Researcher: The target is a Peptidase M15A C-terminal domain-containing protein from Prevotellaceae, perhaps one domain of it, and the binder is a 73-residue minibinder. Here are both chains.
Target sequence: MEQILQLNSETHLSSHFVLGEFTRSKYPEVYNIPSHQAIAHLKNLCRWLEVLRERAAQPIVINSGYRSPQLNKRVGGAPTSNHLTGCAADIRTSGMEQAITYAAILLAYARESQQEFDELLIEKNRYGAVWLHFAVRPSTPSASPGNASPSTPSPSSKNRHKVAFIQA
Starting binder: MNRRLKDAFDEFLMEYFKQVVEEGVIVKDADEFMDDFLEENPDLDIDEEDLREVRREAARAFKFLGKNFKRPR

A model of the two together, with the target as the first chain:
Amino acid sequence: MEQILQLNSETHLSSHFVLGEFTRSKYPEVYNIPSHQAIAHLKNLCRWLEVLRERAAQPIVINSGYRSPQLNKRVGGAPTSNHLTGCAADIRTSGMEQAITYAAILLAYARESQQEFDELLIEKNRYGAVWLHFAVRPSTPSASPGNASPSTPSPSSKNRHKVAFIQA
Amino acid sequence: MNRRLKDAFDEFLMEYFKQVVEEGVIVKDADEFMDDFLEENPDLDIDEEDLREVRREAARAFKFLGKNFKRPR
Repeated sequence: MEQILQLNSETHLSSHFVLGEFTRSKYPEVYNIPSHQAIAHLKNLCRWLEVLRERAAQPIVINSGYRSPQLNKRVGGAPTSNHLTGCAADIRTSGMEQAITYAAILLAYARESQQEFDELLIEKNRYGAVWLHFAVRPSTPSASPGNASPSTPSPSSKNRHKVAFIQA
Repeated sequence: MNRRLKDAFDEFLMEYFKQVVEEGVIVKDADEFMDDFLEENPDLDIDEEDLREVRREAARAFKFLGKNFKRPR
């Protein structure tokens, strides 16, 4: 009889990334525990982030990863956000030059590996902070044909390779 | 570096990056990019220290762009 392993913030999603890096937030009172399917998406996301880390030759800092519906509402996120399904991360950068560097690495990897992603957005707020929003496509459901996964593609951007500069 | 210069440079670099992604090739080097930036922003007051800093930023960006995109034939 196998037991279900307990997940916690130290659980490795990949060689260099742990679950807590994607679930921490400024609102510790807000429930933010991903489903099993959202964790599967985070593991897929981490495969891309490992390539980024290796090629950028530096640690990759996650500002925001998985967002529960409650957290997403609290931070004013879109109802169709890829953060809701564990498909997205907002990656800290030192500025536009680093954001472009990271974006170039991910685009090159997508081409080399013949893989698709959902979003790649360079965003800048009015205070000059720049970050990279990267989103993978959701995996196929692991359940029977009659059950759709909550992580199935719901965002309007699921079939596009978007590179954009967004300034608040 | 002053905020106005930084914002103009970031915008110019991002717009060029969008073009590179769309075309799949790099047609300029960092020096040509900087010449175009300065030509299109003649009213920016750029001292020597700021100019060196933006040239360094462009050089770093183009180093990584060159690794990921090809030059035209």
How does the starting design sit?

Modeller: It lays helices 1 and 3 on the target, while helix 2 makes no main contact. All structures and binding outcomes discussed here are computed, not measured. In helix 1, binder Asp7 and Asp10 form salt bridges with target Lys124. Met14 covers target Met96, Ile122 and Phe165, and Phe17 reaches Ile100, Ala103 and Ile122. In helix 3, Arg60 pairs with target Glu97, Phe64 rests on Thr101, and the backbone of Asn68 hydrogen-bonds to Arg111.

Researcher: The first variant is p.Met14Leu/p.Gln19Tyr/p.Phe69Tyr/p.Lys70Pro: two mutations in helix 1 and two in the loop after helix 3. What happens?

Modeller: It is predicted to boost binding by a wide margin and becomes the running best. Leu14 keeps Met96 and Phe165 but gives up Ile122. Phe69 only grazes target Ala104, Leu107 and Arg111; Tyr69 lies against Arg111 and hydrogen-bonds to it. Positions 19 and 70 have no steady contact before or after. Tyrosine's added polarity may suit Arg111, but the four mutations come together, so none can claim the gain.

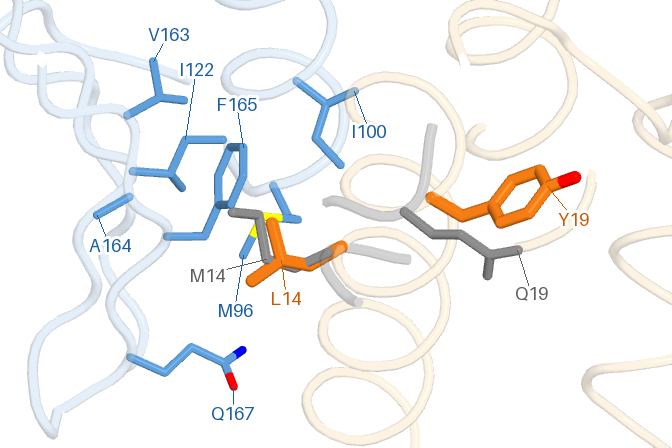
Close-up of p.Met14Leu and p.Gln19Tyr near target Met96, Ile100, Ile122, Val163, Ala164, Phe165 and Gln167, with old side chains gray, new ones orange and target residues blue. Here and below, any dashes link polar atoms that lie close in one sampled model; the text follows the consensus of the predictions, so the two can differ.

Researcher: Next is p.Ala61Phe, in helix 3, where the small alanine sits lightly by target Glu97 and Thr101. Does a large aromatic ring help?

Modeller: No, this variant ranks lower, and the running best stands. Phe61 does settle against target Ile100, and Phe17 gains Leu107. In exchange, Leu13 loses both Glu97 and Ile100, and Asn68 loses Ala104. A plausible reading is that the bulky ring displaces neighbours that were already using this surface.

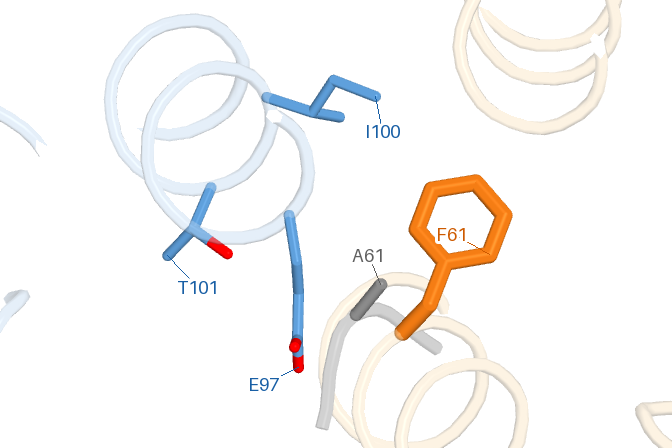
Close-up of p.Ala61Phe with target Glu97, Ile100 and Thr101.

Researcher: Consider p.Leu14Ala, which trims the helix 1 side chain lying on target Met96 and Phe165.

Modeller: It is predicted to weaken binding, so Leu14 stays. Ala14 still meets Met96 and Phe165, but around it Phe17 and Lys18 lose Phe165, and Leu13 loses Glu97. The likely reason is size: alanine offers less greasy surface to a greasy patch.

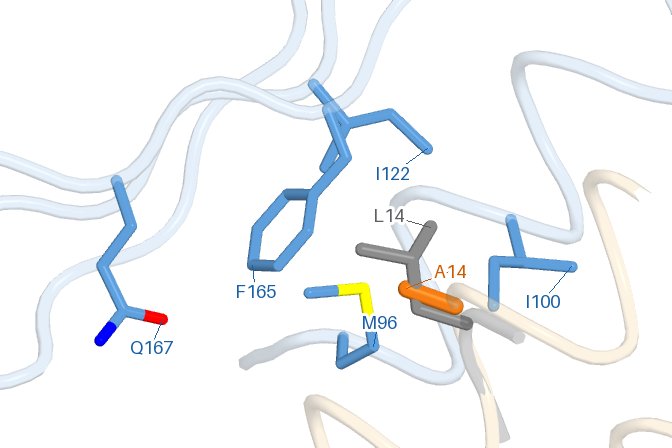
Close-up of p.Leu14Ala with target Met96, Ile100, Ile122, Phe165 and Gln167.

Researcher: What about p.Phe64Thr? It swaps a large aromatic residue in helix 3, lying against target Thr101, for a small polar one.

Modeller: This variant is predicted to bind more tightly and becomes the running best. Thr64 still touches Thr101. The rest of the contact list points the other way: Arg3 loses a hydrogen bond to the backbone of Arg126, Asp10 its salt bridge with Lys124, and Arg60 its packing on Glu97. The contacts therefore don't explain the gain, though a smaller residue may simply fit better beside Thr101.

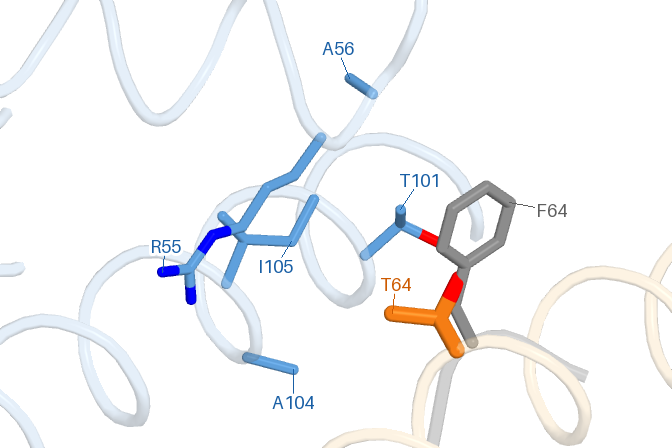
Close-up of p.Phe64Thr with target Arg55, Ala56, Thr101, Ala104 and Ile105.

Researcher: Now p.Leu14Lys/p.Lys18Arg/p.Thr64Ile/p.Asn68Ser, spread over helices 1 and 3.

Modeller: Predicted binding drops sharply, and the running best is unchanged. Before the change, Leu14 covers Met96 and Phe165, Lys18 lies on Phe165, Thr64 on Thr101, and Asn68 contacts Ala108 and Arg111. The variant has no reliable predicted pose, so its new contacts can't be read. A charge at position 14, facing greasy residues, is one suspect among four mutations.

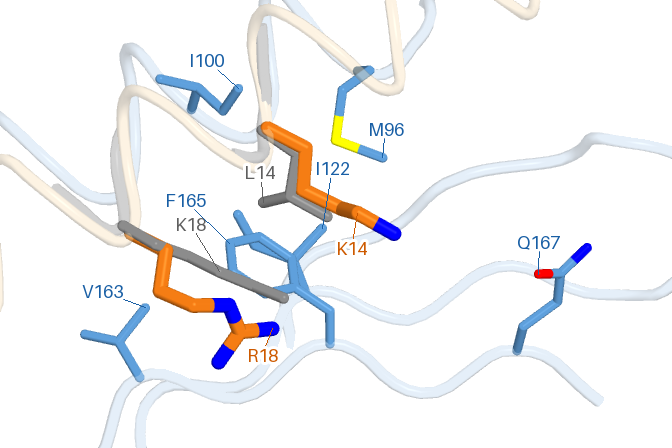
Close-up of p.Leu14Lys and p.Lys18Arg with target Met96, Ile100, Ile122, Val163, Phe165 and Gln167.

Researcher: And p.Asp10Ser/p.Leu13Met/p.Tyr69His, with two mutations in helix 1 and one in the final loop?

Modeller: It ranks far lower and is not carried forward. In the running best, Asp10 rests on target Met96, Leu13 on Glu97 and Ile100, and Tyr69 both packs against and hydrogen-bonds to Arg111. Here too the model gives no trustworthy placement for the variant. Losing the acid at position 10 may hurt near basic Lys124, but the three effects can't be separated.

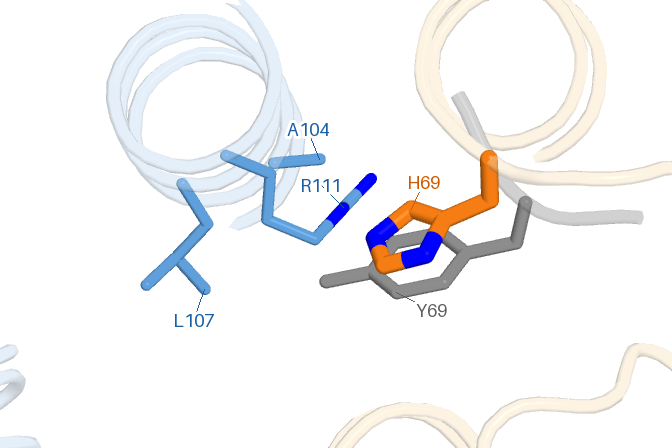
Close-up of p.Tyr69His with target Ala104, Leu107 and Arg111, the variant laid onto the earlier design's pose.

Researcher: Take p.Leu14Arg alone: a long, charged side chain where leucine meets Met96 and Phe165.

Modeller: Binding is predicted to diminish, so leucine remains. Arg14 keeps contact with both Met96 and Phe165, and Asp10 even regains its salt bridge with Lys124. What changes is the chemistry: a positive charge probably pays a price for lying on a mostly greasy surface.

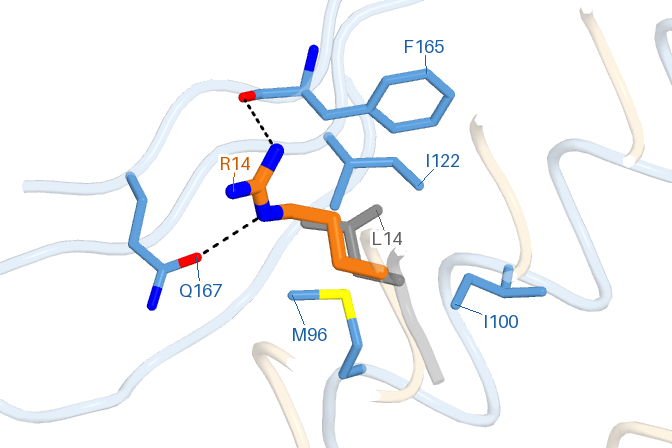
Close-up of p.Leu14Arg with target Met96, Ile100, Ile122, Phe165 and Gln167.

Researcher: Next, p.Arg3Thr/p.Phe17Tyr/p.Lys18Glu/p.Leu65Phe. Three mutations are in helix 1 and one is in helix 3.

Modeller: This one is predicted to bind much more weakly, and the running best holds. Tyr17 keeps Ile100, Ala103 and Ala104 and gains a hydrogen bond to the backbone of Ala104, but loses Ile122 and Phe165. Glu18 trades Lys18's packing on Phe165 for a faint touch on Val163 and Ala164. Thr3 loses Arg3's light contact with Tyr127 and Gly128. Phe65 gains Ile100, Asp10 regains Lys124 and Arg60 regains Glu97, yet none of this rescues the variant. The lost greasy contact around Phe165 may matter most, though the mutations aren't separated.

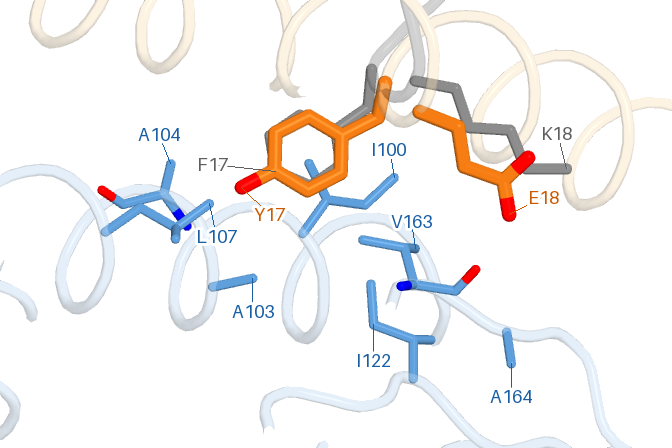
Close-up of p.Phe17Tyr and p.Lys18Glu with target Ile100, Ala103, Ala104, Leu107, Ile122, Val163 and Ala164.

Researcher: How does p.Leu14Asn/p.Phe17Tyr/p.Lys18Leu compare, with all three in helix 1?

Modeller: It is predicted to weaken binding severely, and the running best stays put. Leu14, Phe17 and Lys18 all meet target Phe165 beforehand, with Phe17 also spanning Ile100, Ala103, Ala104 and Ile122. No dependable pose emerges for the variant. Polar asparagine and tyrosine may suit this greasy stretch less well, but that is a guess about a combined change.

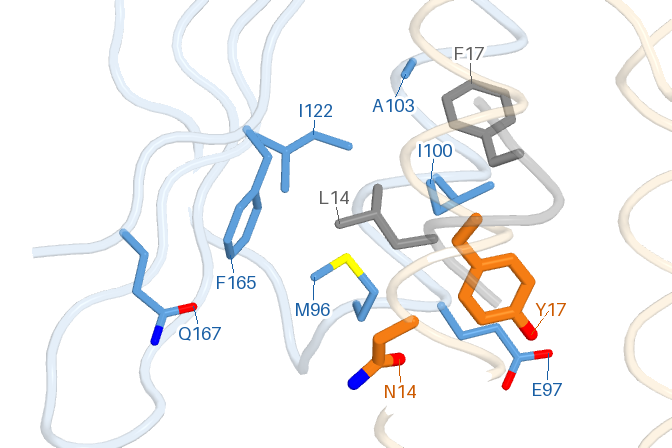
Close-up of p.Phe17Tyr and p.Leu14Asn with target Met96, Glu97, Ile100, Ala103, Ile122, Phe165 and Gln167.

Researcher: Let's return to p.Ala61Phe, this time with Thr64 in the running best instead of Phe64.

Modeller: Now it ranks about level, so it isn't adopted. Phe61 again packs on Ile100, while Arg60 regains Glu97 and Asn68 regains Ala104. Against that, Leu13 loses Ile100, Phe17 loses Ile122, and binder Glu57 comes close to like-charged Glu97. Gains and losses seem roughly to cancel.

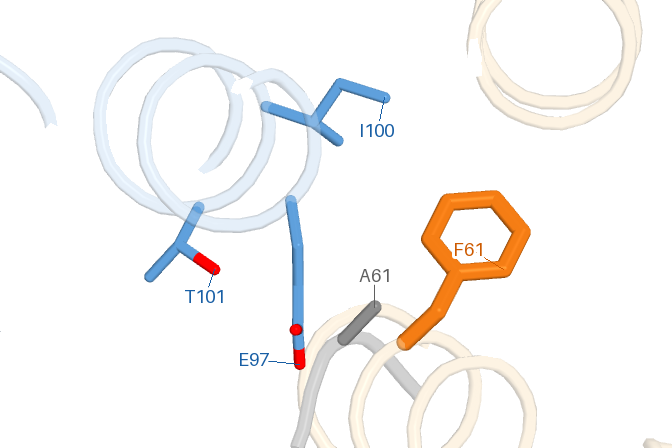
Close-up of p.Ala61Phe on the Thr64 background with target Glu97, Ile100 and Thr101.

Researcher: What if the same mutation comes with two others, as p.Leu13Ile/p.Gly24Asp/p.Ala61Phe? Position 13 is in helix 1 and position 24 in the loop after it.

Modeller: The combination is predicted to strengthen binding and becomes the running best. Ile13 and Phe61 both pack on target Ile100, although Ile13 gives up Glu97. Asp10 recovers its Lys124 salt bridge and Leu14 recovers Ile122, while Thr64 loses Thr101 and Asn68 loses Ala108. Position 24 has no steady contact either way. Since p.Ala61Phe alone is about level here, the gain needs at least one of its partners; perhaps isoleucine's shape shares Ile100 better with the ring.

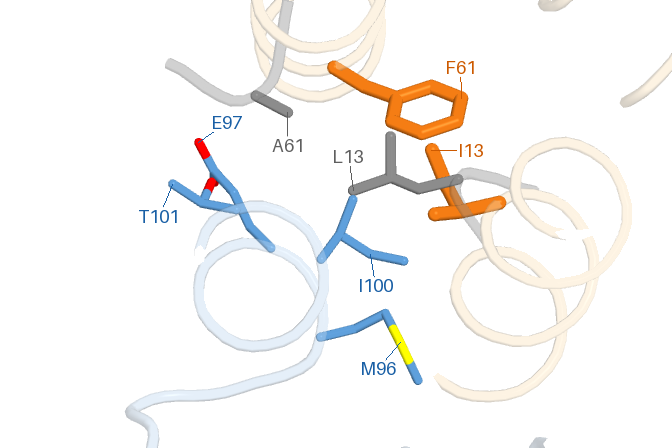
Close-up of p.Leu13Ile and p.Ala61Phe with target Met96, Glu97, Ile100 and Thr101.

Researcher: Then p.Asn68Ala, near the end of helix 3, where the asparagine backbone hydrogen-bonds to Arg111.

Modeller: This variant ranks lower, and Asn68 is kept. The bond to Arg111 survives, as expected for one made by the backbone. Ala68 also gains Ala104, and Asp24 gains a salt bridge with Arg111. The only listed loss is Ile13 on Ile100, which may contribute but hardly accounts for the result.

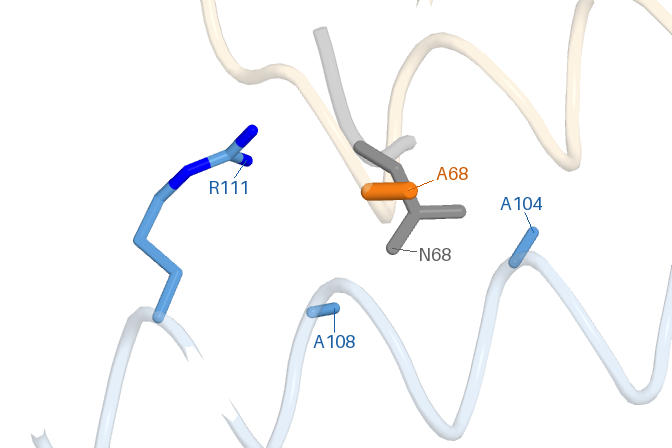
Close-up of p.Asn68Ala with target Ala104, Ala108 and Arg111.

Researcher: And p.Asp7Glu/p.Phe17His/p.Arg60Lys/p.Phe61Met, which changes four contact residues at once?

Modeller: Predicted binding falls steeply, and the running best is retained. Asp7 pairs with Lys124, Phe17 packs on Ile100, Ala103 and Ala104, Arg60 pairs with Glu97, and Phe61 covers Ile100. The variant's pose is too uncertain to show what replaces them. Two mutations keep their charge, while two remove a phenylalanine ring from greasy surroundings, which may be the costlier part.

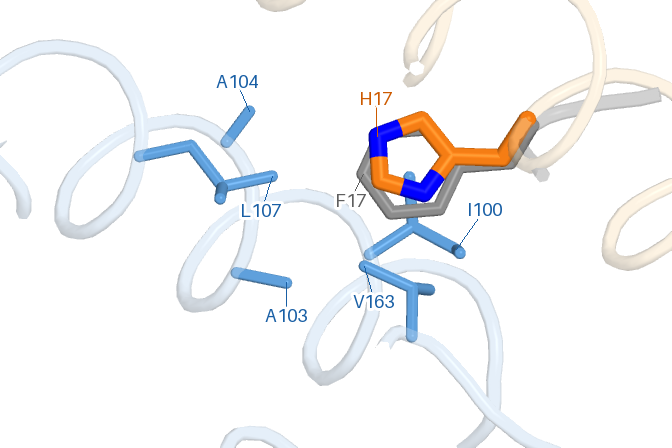
Close-up of p.Phe17His with target Ile100, Ala103, Ala104, Leu107 and Val163.

Researcher: What does p.Phe9Tyr/p.Asp35Ala/p.Asp36Asn do? Position 9 is in helix 1; the other two are in helix 2, away from the target.

Modeller: Predicted binding is essentially unchanged, so the running best stays. Tyr9 newly packs on and hydrogen-bonds to Glu97, Ile13 gains Met96 and Glu97, and Phe61 gains Glu97. Meanwhile Asp7 and Asp10 both lose Lys124, and Leu14 loses Ile122. New polar contact at Glu97 may offset the lost charge pairing. Positions 35 and 36 touch nothing before or after.

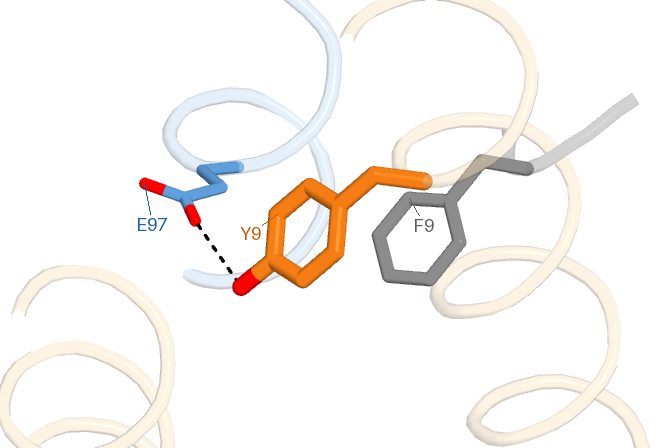
Close-up of p.Phe9Tyr with target Glu97.

Researcher: Last, p.Asp10Glu/p.Glu11Gln/p.Val21Ala/p.Asn68Arg, with three mutations in helix 1 and one in helix 3.

Modeller: It is predicted to bind more weakly and is not adopted. The whole pose shifts. Glu10 keeps Met96 and Lys124, but Gln11 loses a faint touch on Gln167. Ala21 loses Val21's packing on Leu107, though its backbone gains a hydrogen bond to Arg111. Arg68 gives up the Arg111 bond and ends up near Arg55 and Ala56, where two positive charges may be poor company. The mutations can't be ranked individually.

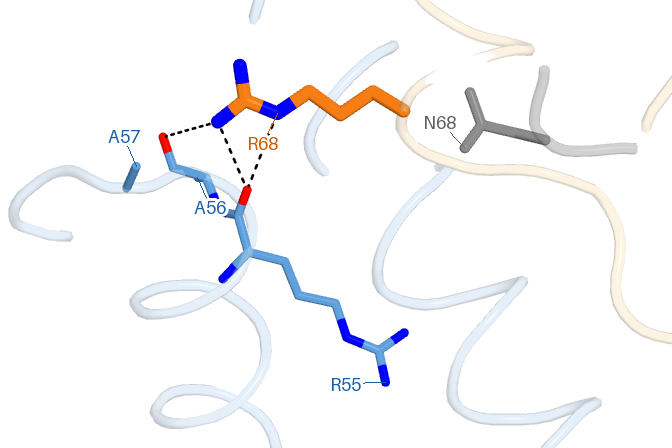
Close-up of p.Asn68Arg with target Arg55, Ala56 and Ala57, the old binder laid onto the new pose.

Researcher: So which design finishes on top?

Modeller: The one carrying p.Leu13Ile/p.Gly24Asp/p.Ala61Phe on top of the earlier gains. It ranks far above the start, with a confident predicted interface.
Final design: MNRRLKDAFDEFILEYFKYVVEEDVIVKDADEFMDDFLEENPDLDIDEEDLREVRREAARFFKTLGKNYPRPR

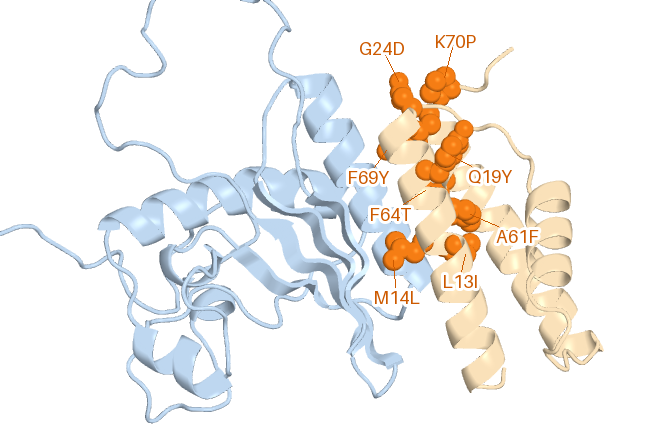
The whole final complex, with the target pale blue, the binder pale orange and the side chains that differ from the start as orange spheres.

Researcher: What does this target want from a binder?

Modeller: The predictions favor a greasy core edged with charge. Position 14 wants a greasy side chain of leucine's size against Met96 and Phe165: alanine and arginine each rank lower alone, and lysine and asparagine appear only in failing combinations. Position 17 favors phenylalanine, since tyrosine and histidine occur only in much weaker variants, always with other mutations. Around Ile100, Ile13 and Phe61 work as a set, and the ring's value depends on its neighbours. Position 64 favors small threonine over phenylalanine.

At the edges, acids at 7 and 10 suit Lys124, and Arg60 suits Glu97. The Lys124 bridges look helpful rather than decisive, because predicted binding can hold or improve without them. Asn68 is worth keeping, although its contacts don't say why. Tyr69 against Arg111 looks promising but was never isolated, as does Val21 on Leu107.

What to avoid is charge or lost bulk at position 14, and large changes to several contact residues at once. Glu57 beside Glu97 remains an untested weak spot.